Client: The target is the Halobacterial output domain-containing protein: METEPTTDRLTLHESTSTHQADPDTPPSEAVIDAIAADSSFDALELADEFGPLYDVIDPSALDSLFQSTAGADRCVGSVTFEYAGYRVGVDQTGRVELATLE

The starting nanobody is: QVQLVESGGGMVQPGGSLRLSCAASGFTFYDYSMSWVRRAPGKGPEWVSTIFGGTNVESYAESVEGRFTISRDNAKNTLYLQMNSLKPEDTALYYCAKSLERGWDLELDYWGQGTQVTVSS

Co-folded model of the target and the binder:
Amino acid sequence: METEPTTDRLTLHESTSTHQADPDTPPSEAVIDAIAADSSFDALELADEFGPLYDVIDPSALDSLFQSTAGADRCVGSVTFEYAGYRVGVDQTGRVELATLE
Amino acid sequence: QVQLVESGGGMVQPGGSLRLSCAASGFTFYDYSMSWVRRAPGKGPEWVSTIFGGTNVESYAESVEGRFTISRDNAKNTLYLQMNSLKPEDTALYYCAKSLERGWDLELDYWGQGTQVTVSS
Repeated sequence: METEPTTDRLTLHESTSTHQADPDTPPSEAVIDAIAADSSFDALELADEFGPLYDVIDPSALDSLFQSTAGADRCVGSVTFEYAGYRVGVDQTGRVELATLE
Repeated sequence: QVQLVESGGGMVQPGGSLRLSCAASGFTFYDYSMSWVRRAPGKGPEWVSTIFGGTNVESYAESVEGRFTISRDNAKNTLYLQMNSLKPEDTALYYCAKSLERGWDLELDYWGQGTQVTVSS
């Protein structure tokens, strides 16, 4: 199965939208805010239409991945998943990149 | 019982690409988080990327973001790491690793033997 993440799919959509969250915004909120800004849906409509973000990724787990905890050897630079018709990338600086999955 | 066998390493010039594979057996492949970890000469292990058990969620270390892509083929029980725009700093022994628990577990339980990637002009 080569439908994976596939650079194939992403390279087809050279244009992506980029959104920058405020420093205090949790990554999970940053994702929802970015999609709402890029689409015609607000947060409640997104959940109604596509299901809650939780069905794809636990928001608390996502937010925890970027926490540099004492003793953790993991320095997460970015997390990527698909939600609400987008391939979503979020990084440690609060940047969210959205590419439509069409 | 659990086996992880990495392959696909080799020597490549800076800017080149390689795809690593990890053949897995002895456990329910999709249920566990799978990771790539590398060990450069004279350094300790460095986490590179994880694909989380039961999901398609991918995570990447800052040092490889935008250049490396993790994926898996559950029908073949195989994990992949596509490495593009390789740099001399990516030279390392690359290990495939399985998480201890199912799901969103980041604690590594078992590691393969590793496959060598060397990036030099």

Consultant: All structures and binding effects here are computed estimates that experiments would have to confirm.

Client: Numbering each chain sequentially, binder S59 in CDR2 grazes target S78 and V79, while L108 in CDR3 makes no lasting contact. What is your verdict on S59T with L108P?

Consultant: Neutral; predicted binding is flat, so neither is kept. Threonine's extra methyl lets it rest against target V79, with no evident benefit.

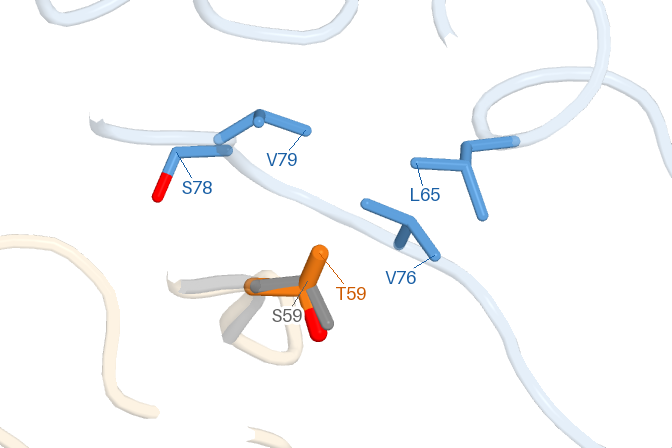
S59T near target S78 and V79, with the old side chain gray, the new one orange and target residues blue. Here and below, any dashes link polar atoms that lie close in one sampled model; a bond that most other predictions lack is treated as absent in the text.

Client: In CDR2, F52 lies against target L65, and V57 against target I57. Does F52L with V57W strengthen the hold?

Consultant: No, predicted binding gets far weaker, and no reliable binding pose emerges. Shrinking one hydrophobic side chain while enlarging the other may spoil the fit.

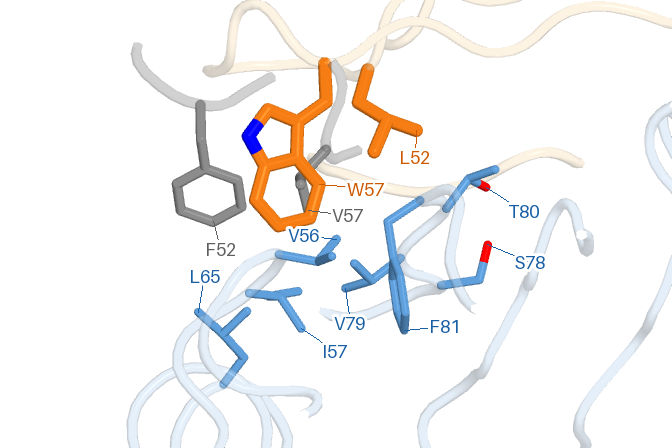
F52L and V57W near target I57, L65 and F81.

Client: Binder E58 forms a backbone hydrogen bond with target T80; binder T28 and L108 have no steady contacts. Is the T28S, E58M, L108P mutant a stronger or weaker candidate?

Consultant: Stronger, the predictions suggest, and it becomes the best design so far. M58 keeps the backbone bond. An uncharged side chain may suit this target strand better, but no substitution is isolated.

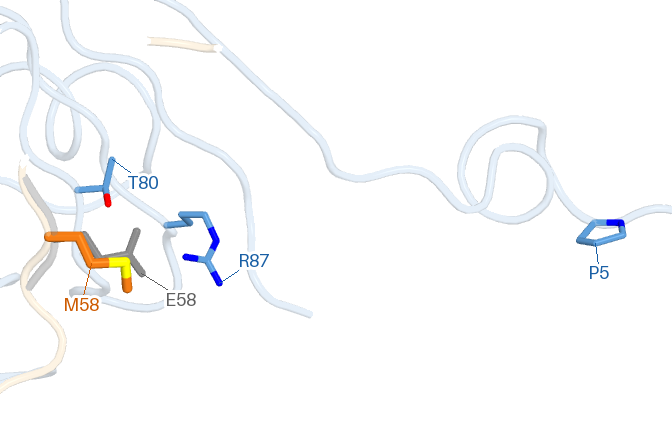
E58M near target T80 and R87.

Client: Binder N56 brushes target T80 and F81, as S59 does target S78 and V79. For my report, what is the expected effect of N56D with S59R?

Consultant: Expected to diminish binding sharply. The binder cannot be placed with confidence, perhaps because arginine is too bulky beside the target strand.

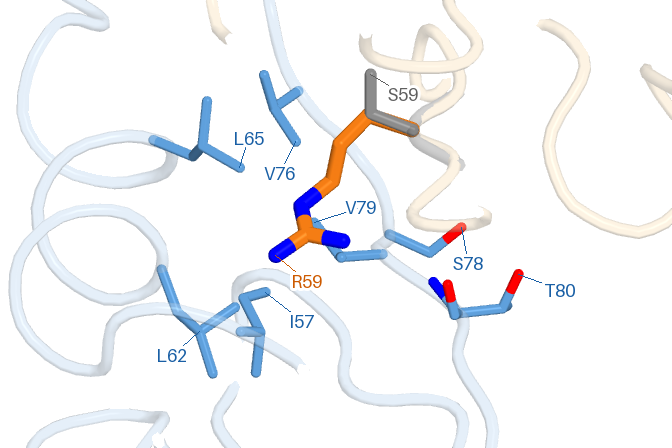
S59R laid onto the earlier pose, near target L65, S78 and V79.

Client: W104 in CDR3 rests on target I57, A61 and L65. How do you judge W104Y with N56I and S59T, at those two lightly touching positions?

Consultant: Unfavourable; predicted binding goes down. I56 meets target E82 and T59 meets target V79, but Y104 only skims target V56, I57 and D58. The added contacts do not translate into a gain.

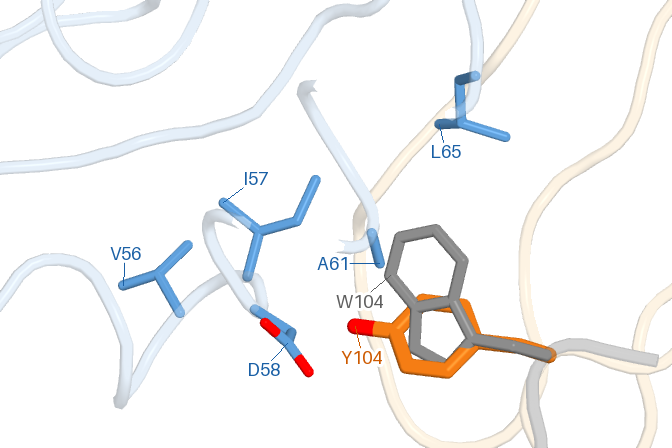
W104Y near target I57, D58, A61 and L65.

Client: Do S59T and W104Y strengthen binding if binder N56 stays?

Consultant: No, predicted binding stays roughly level with the best design so far, which is retained. T59 and Y104 make the same contacts as in the previous mutant, which points to N56I as the liability there.

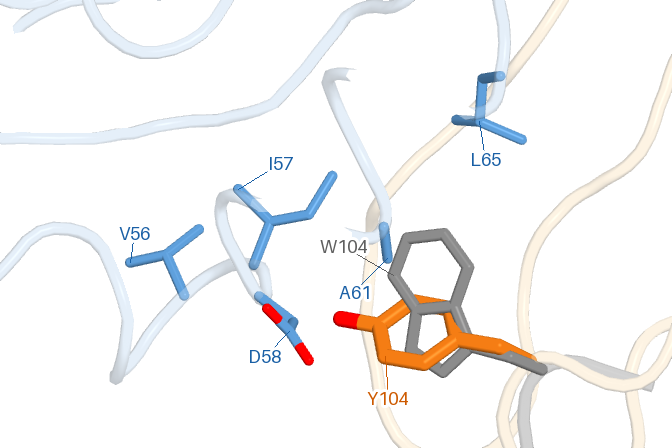
W104Y near target V56, I57 and D58.

Client: Binder M58 bonds to the backbone of target T80, L106 leans on and hydrogen-bonds to target R74, and D109 has no steady partner. Is M58K, L106I, D109A stronger or weaker?

Consultant: Weaker, by prediction. The contacts persist, so they do not explain it. Adding lysine and removing aspartate makes the binder more positive, which might be unwelcome near the target's arginines.

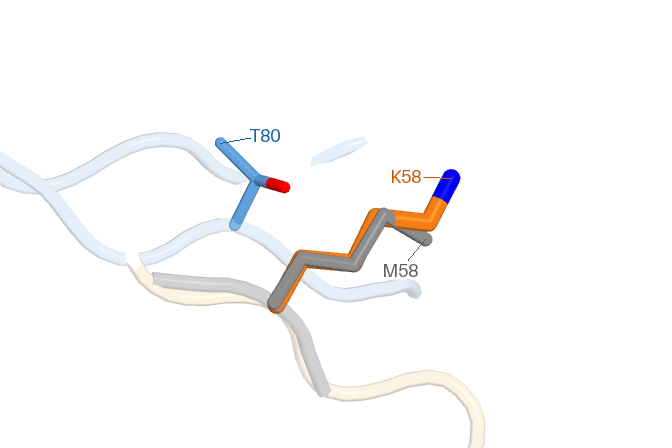
M58K beside target T80.

Client: Binder F52, V57 and W104 together cover target I57, A61 and L65. What should I expect from F52I, V57Q and W104V?

Consultant: Diminished binding is expected. The binder adopts a different pose, with none of the new residues holding a contact. Smaller or more polar side chains probably cannot cover this hydrophobic patch.

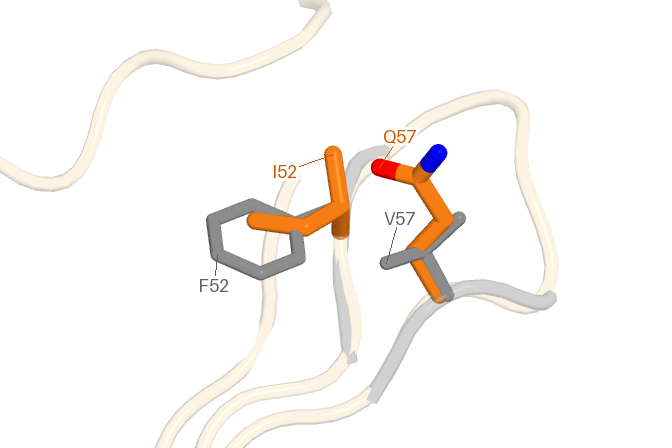
V57Q and F52I, with the old binder laid onto the new pose.

Client: With binder F52 and W104 on that patch and S59 beside the target strand, what is your verdict on F52N, S59H and W104Y?

Consultant: Very unfavourable; predicted binding drops steeply, leaving no dependable pose. W104Y is tolerated alongside S59T, so suspicion falls on the polar N52 or the larger H59.

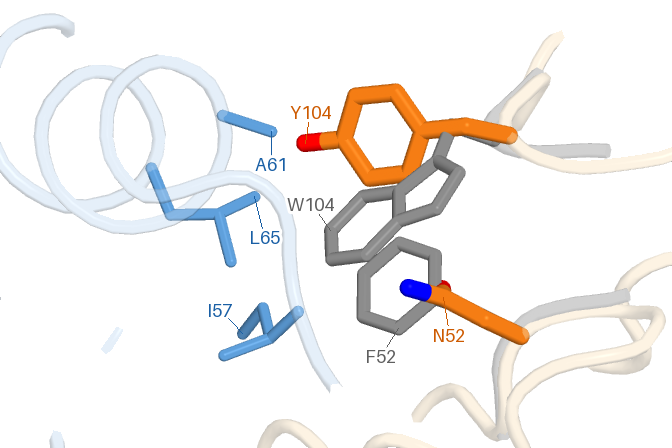
W104Y and F52N laid onto the earlier pose, near target I57, A61 and L65.

Client: F29 and S33 in CDR1 have no steady target contact. Does F29V with S33N strengthen the hold?

Consultant: Yes, it strengthens predicted binding, and both join the best design so far. Neither new residue engages the target, but binder W104 trades target L65 for D58. The loops may settle differently, though the contacts give no firm explanation.

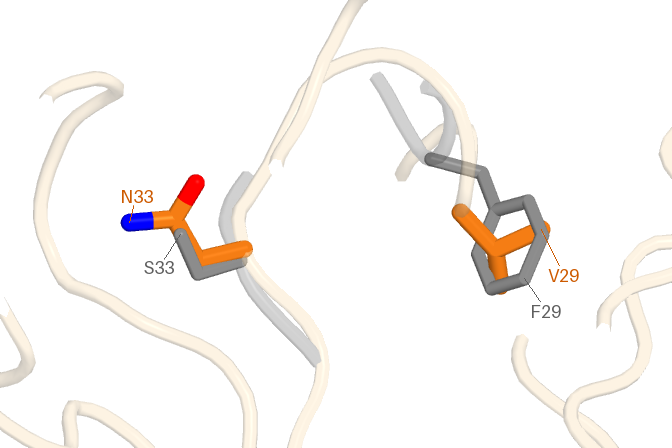
F29V and S33N in the binder.

Client: Binder M58 pairs with target T80, L106 lies against target R74, and D105 has no regular contact. Would M58E, D105N, L106I be stronger or weaker?

Consultant: Weaker, as modelled. Yet E58 keeps the backbone bond and adds a hydrogen bond to target T80 and a salt bridge to target R87, while I106 still meets target R74. Those polar gains may not repay the cost of taking water from glutamate.

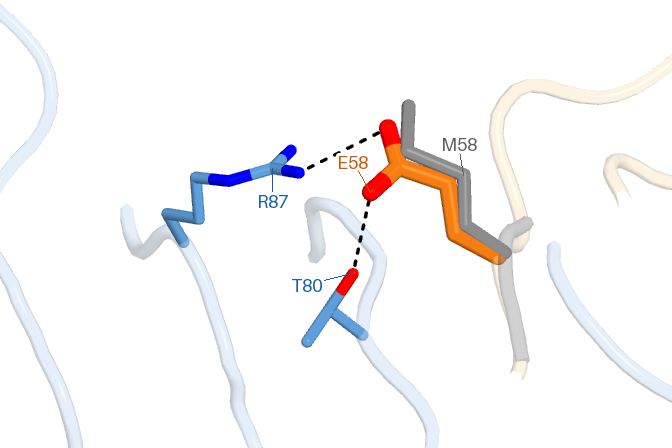
M58E near target T80 and R87.

Client: Binder W104 now covers target I57, D58 and A61; binder E101 and R102 lack steady contacts. Briefly, what is the expected effect of E101D, R102P and W104F?

Consultant: Expected to diminish binding. F104 retains target I57 and A61 but loses D58. The smaller ring may be responsible, or proline may distort CDR3.

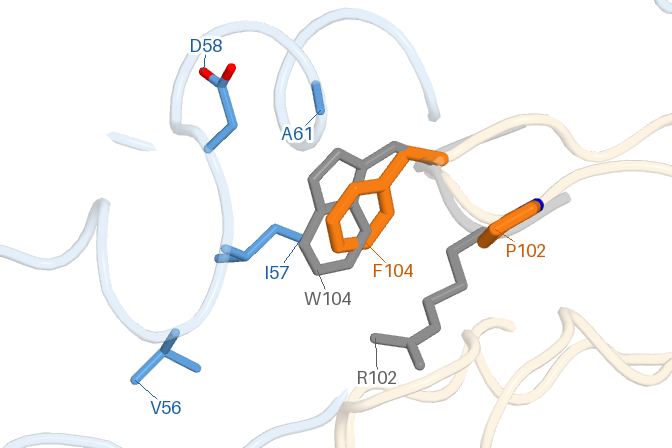
W104F and R102P, with target I57, D58 and A61.

Client: Binder S28 and N33 have no steady partners, and M58 has its backbone bond to target T80. How do you rate the reversions S28T, N33S and M58E?

Consultant: Very unfavourable; computed binding falls a long way. E58 again adds bonds to target T80 and R87, and binder W104 returns from target D58 to L65. Both mutants restoring glutamate lose ground, which suggests methionine suits this position better despite lacking the salt bridge.

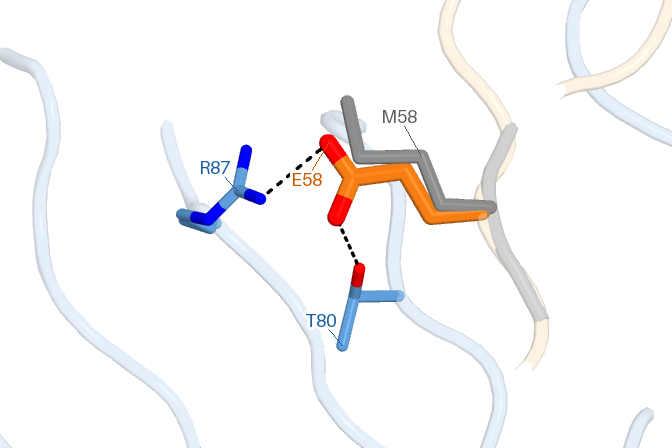
M58E beside target T80 and R87.

Client: Binder F52 touches target L65, V57 sits against target I57 and F81, and S59 grazes the strand. Do F52Y, V57L and S59N strengthen binding?

Consultant: No, predicted binding gets much weaker, with no trustworthy pose. Each substitution is modest but adds bulk, so CDR2 may have little spare room.

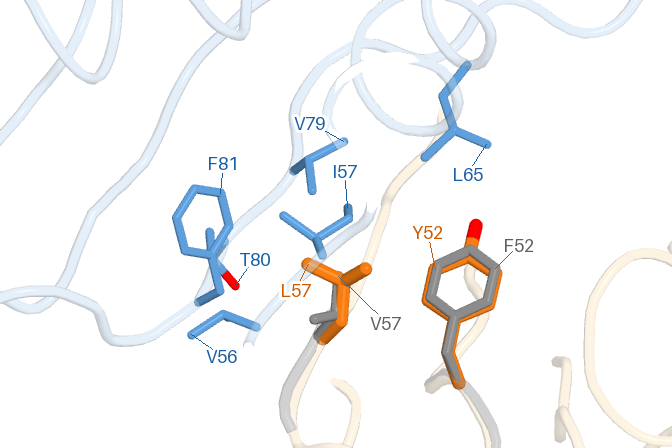
V57L and F52Y laid onto the earlier pose, near target I57, L65 and F81.

Client: Binder N56 and S59 skim the target strand from S78 to F81, and L106 rests on target R74. Is N56D, S59A, L106I a stronger or weaker candidate?

Consultant: Stronger, by prediction, and all three enter the best design so far. D56 and A59 keep the same light contacts, while I106 leaves target R74 and just reaches target L65. That does not explain the gain, although small alanine may fit comfortably against the strand.

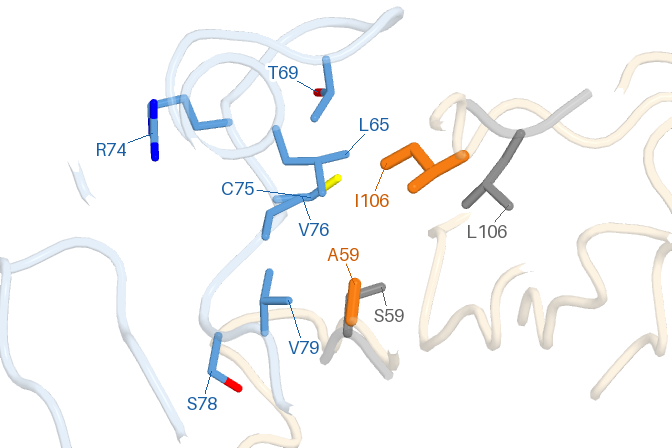
L106I and S59A near target L65, R74, S78 and V79.

Client: Binder T55 brushes target V56, M58 pairs with target T80, and A59 skims target S78 and V79. What effect should I report for T55I, M58D and A59W?

Consultant: Expected to diminish binding greatly, with no convincing pose. Tryptophan probably crowds the strand, and aspartate generally suits strand pairing poorly.

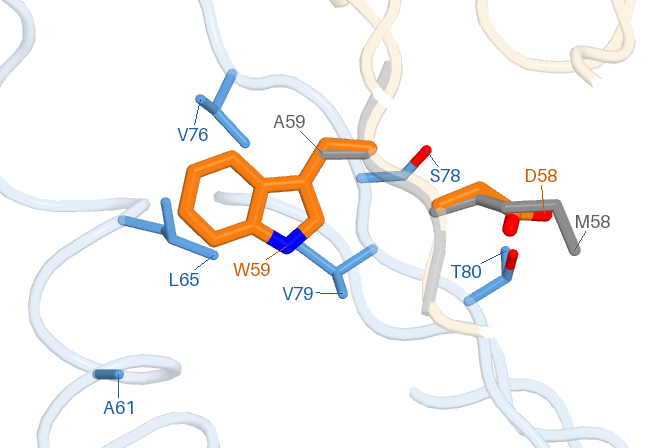
A59W and M58D laid onto the earlier pose, near target S78, V79 and T80.

Client: Binder V57 contacts target I57 and F81, M58 bonds to target T80, and W104 covers target I57, D58 and A61. Your verdict on V57A, M58A and W104S?

Consultant: Very unfavourable; predicted binding falls sharply. A57 loses target F81, A58 keeps its backbone bond, and S104 meets target S60. The pose shifts, breaking binder Y60's backbone bond to target G77. Removing so much hydrophobic surface probably lets the binder slide.

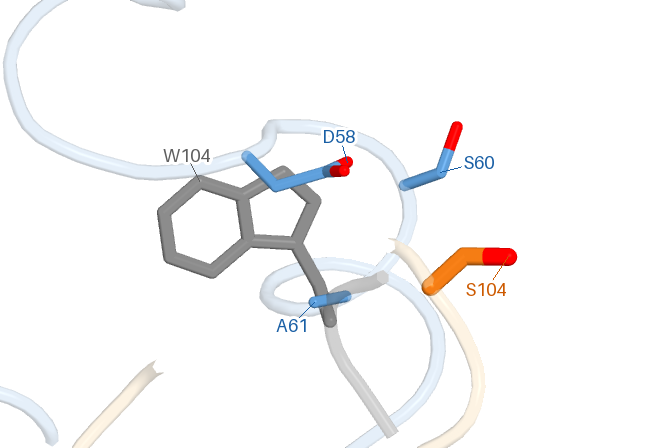
W104S near target D58, S60 and A61, with the old binder laid onto the new pose.

Client: Starting from those same V57 and W104 contacts, does V57T with W104Y strengthen the hold?

Consultant: No, modelled binding gets far weaker. T57 keeps valine's contacts and hydrogen-bonds to the backbone of target V56, but the pose shifts, Y104 moves to target S60, and binder M58 loses its bond to target T80. Since an earlier mutant tolerates W104Y, the polar T57, or the combination, may pull the strands out of alignment.

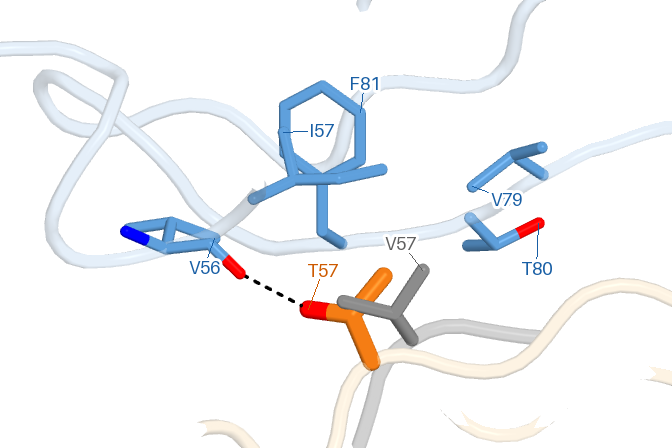
V57T near target V56, I57 and F81.

Client: Binder T55 grazes target V56, V57 lies on target I57 and F81, and A59 brushes target S78 and V79. Would T55I, V57P, A59L be stronger or weaker?

Consultant: Much weaker, the predictions suggest, and no reliable pose appears. Proline may bend the backbone beside the paired strand, and leucine may overfill position 59.

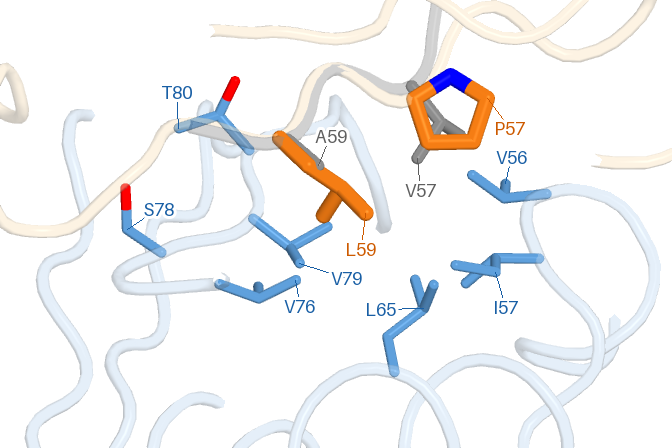
V57P and A59L laid onto the earlier pose, near target I57, S78 and V79.

Client: Which design is best overall?

Consultant: The one carrying T28S, F29V, S33N, N56D, E58M, S59A, L106I and L108P. Its interface is confidently modelled, and it is predicted to bind far better than the start: QVQLVESGGGMVQPGGSLRLSCAASGFSVYDYNMSWVRRAPGKGPEWVSTIFGGTDVMAYAESVEGRFTISRDNAKNTLYLQMNSLKPEDTALYYCAKSLERGWDIEPDYWGQGTQVTVSS

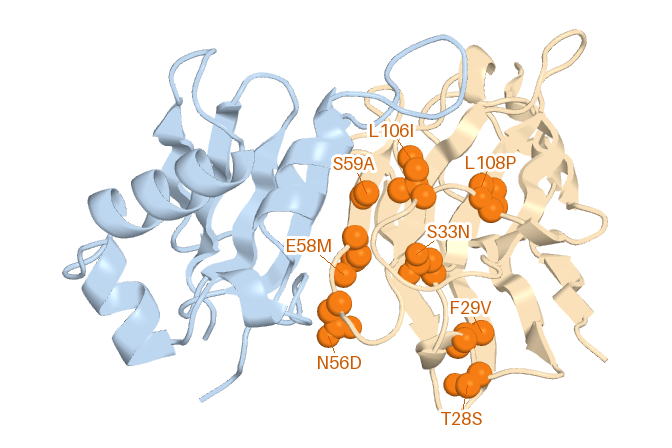
The final complex, with the target pale blue, the binder pale orange and side chains that differ from the start as orange spheres.

Client: What does this target want from a binder?

Consultant: The predictions favour backbone pairing along its strand and the adjoining loop: binder M58 with target T80, Y60 with target G77 and S78, and E62 with target C75. Binder E62 also hydrogen-bonds to target Q92. Hydrophobic side chains flank this pairing, with binder W47 on target V76, F52 on target L65, V57 on target I57 and F81, and W104 on target I57, D58 and A61.

In the binder, they favour phenylalanine at 52, valine at 57, methionine over charged residues at 58, a small residue at 59 and a large aromatic, preferably tryptophan, at 104. They disfavour isoleucine at 56, bulk at 59, and changes of size or polarity at 52 and 57. Because the substitutions come in groups, these preferences remain inferences.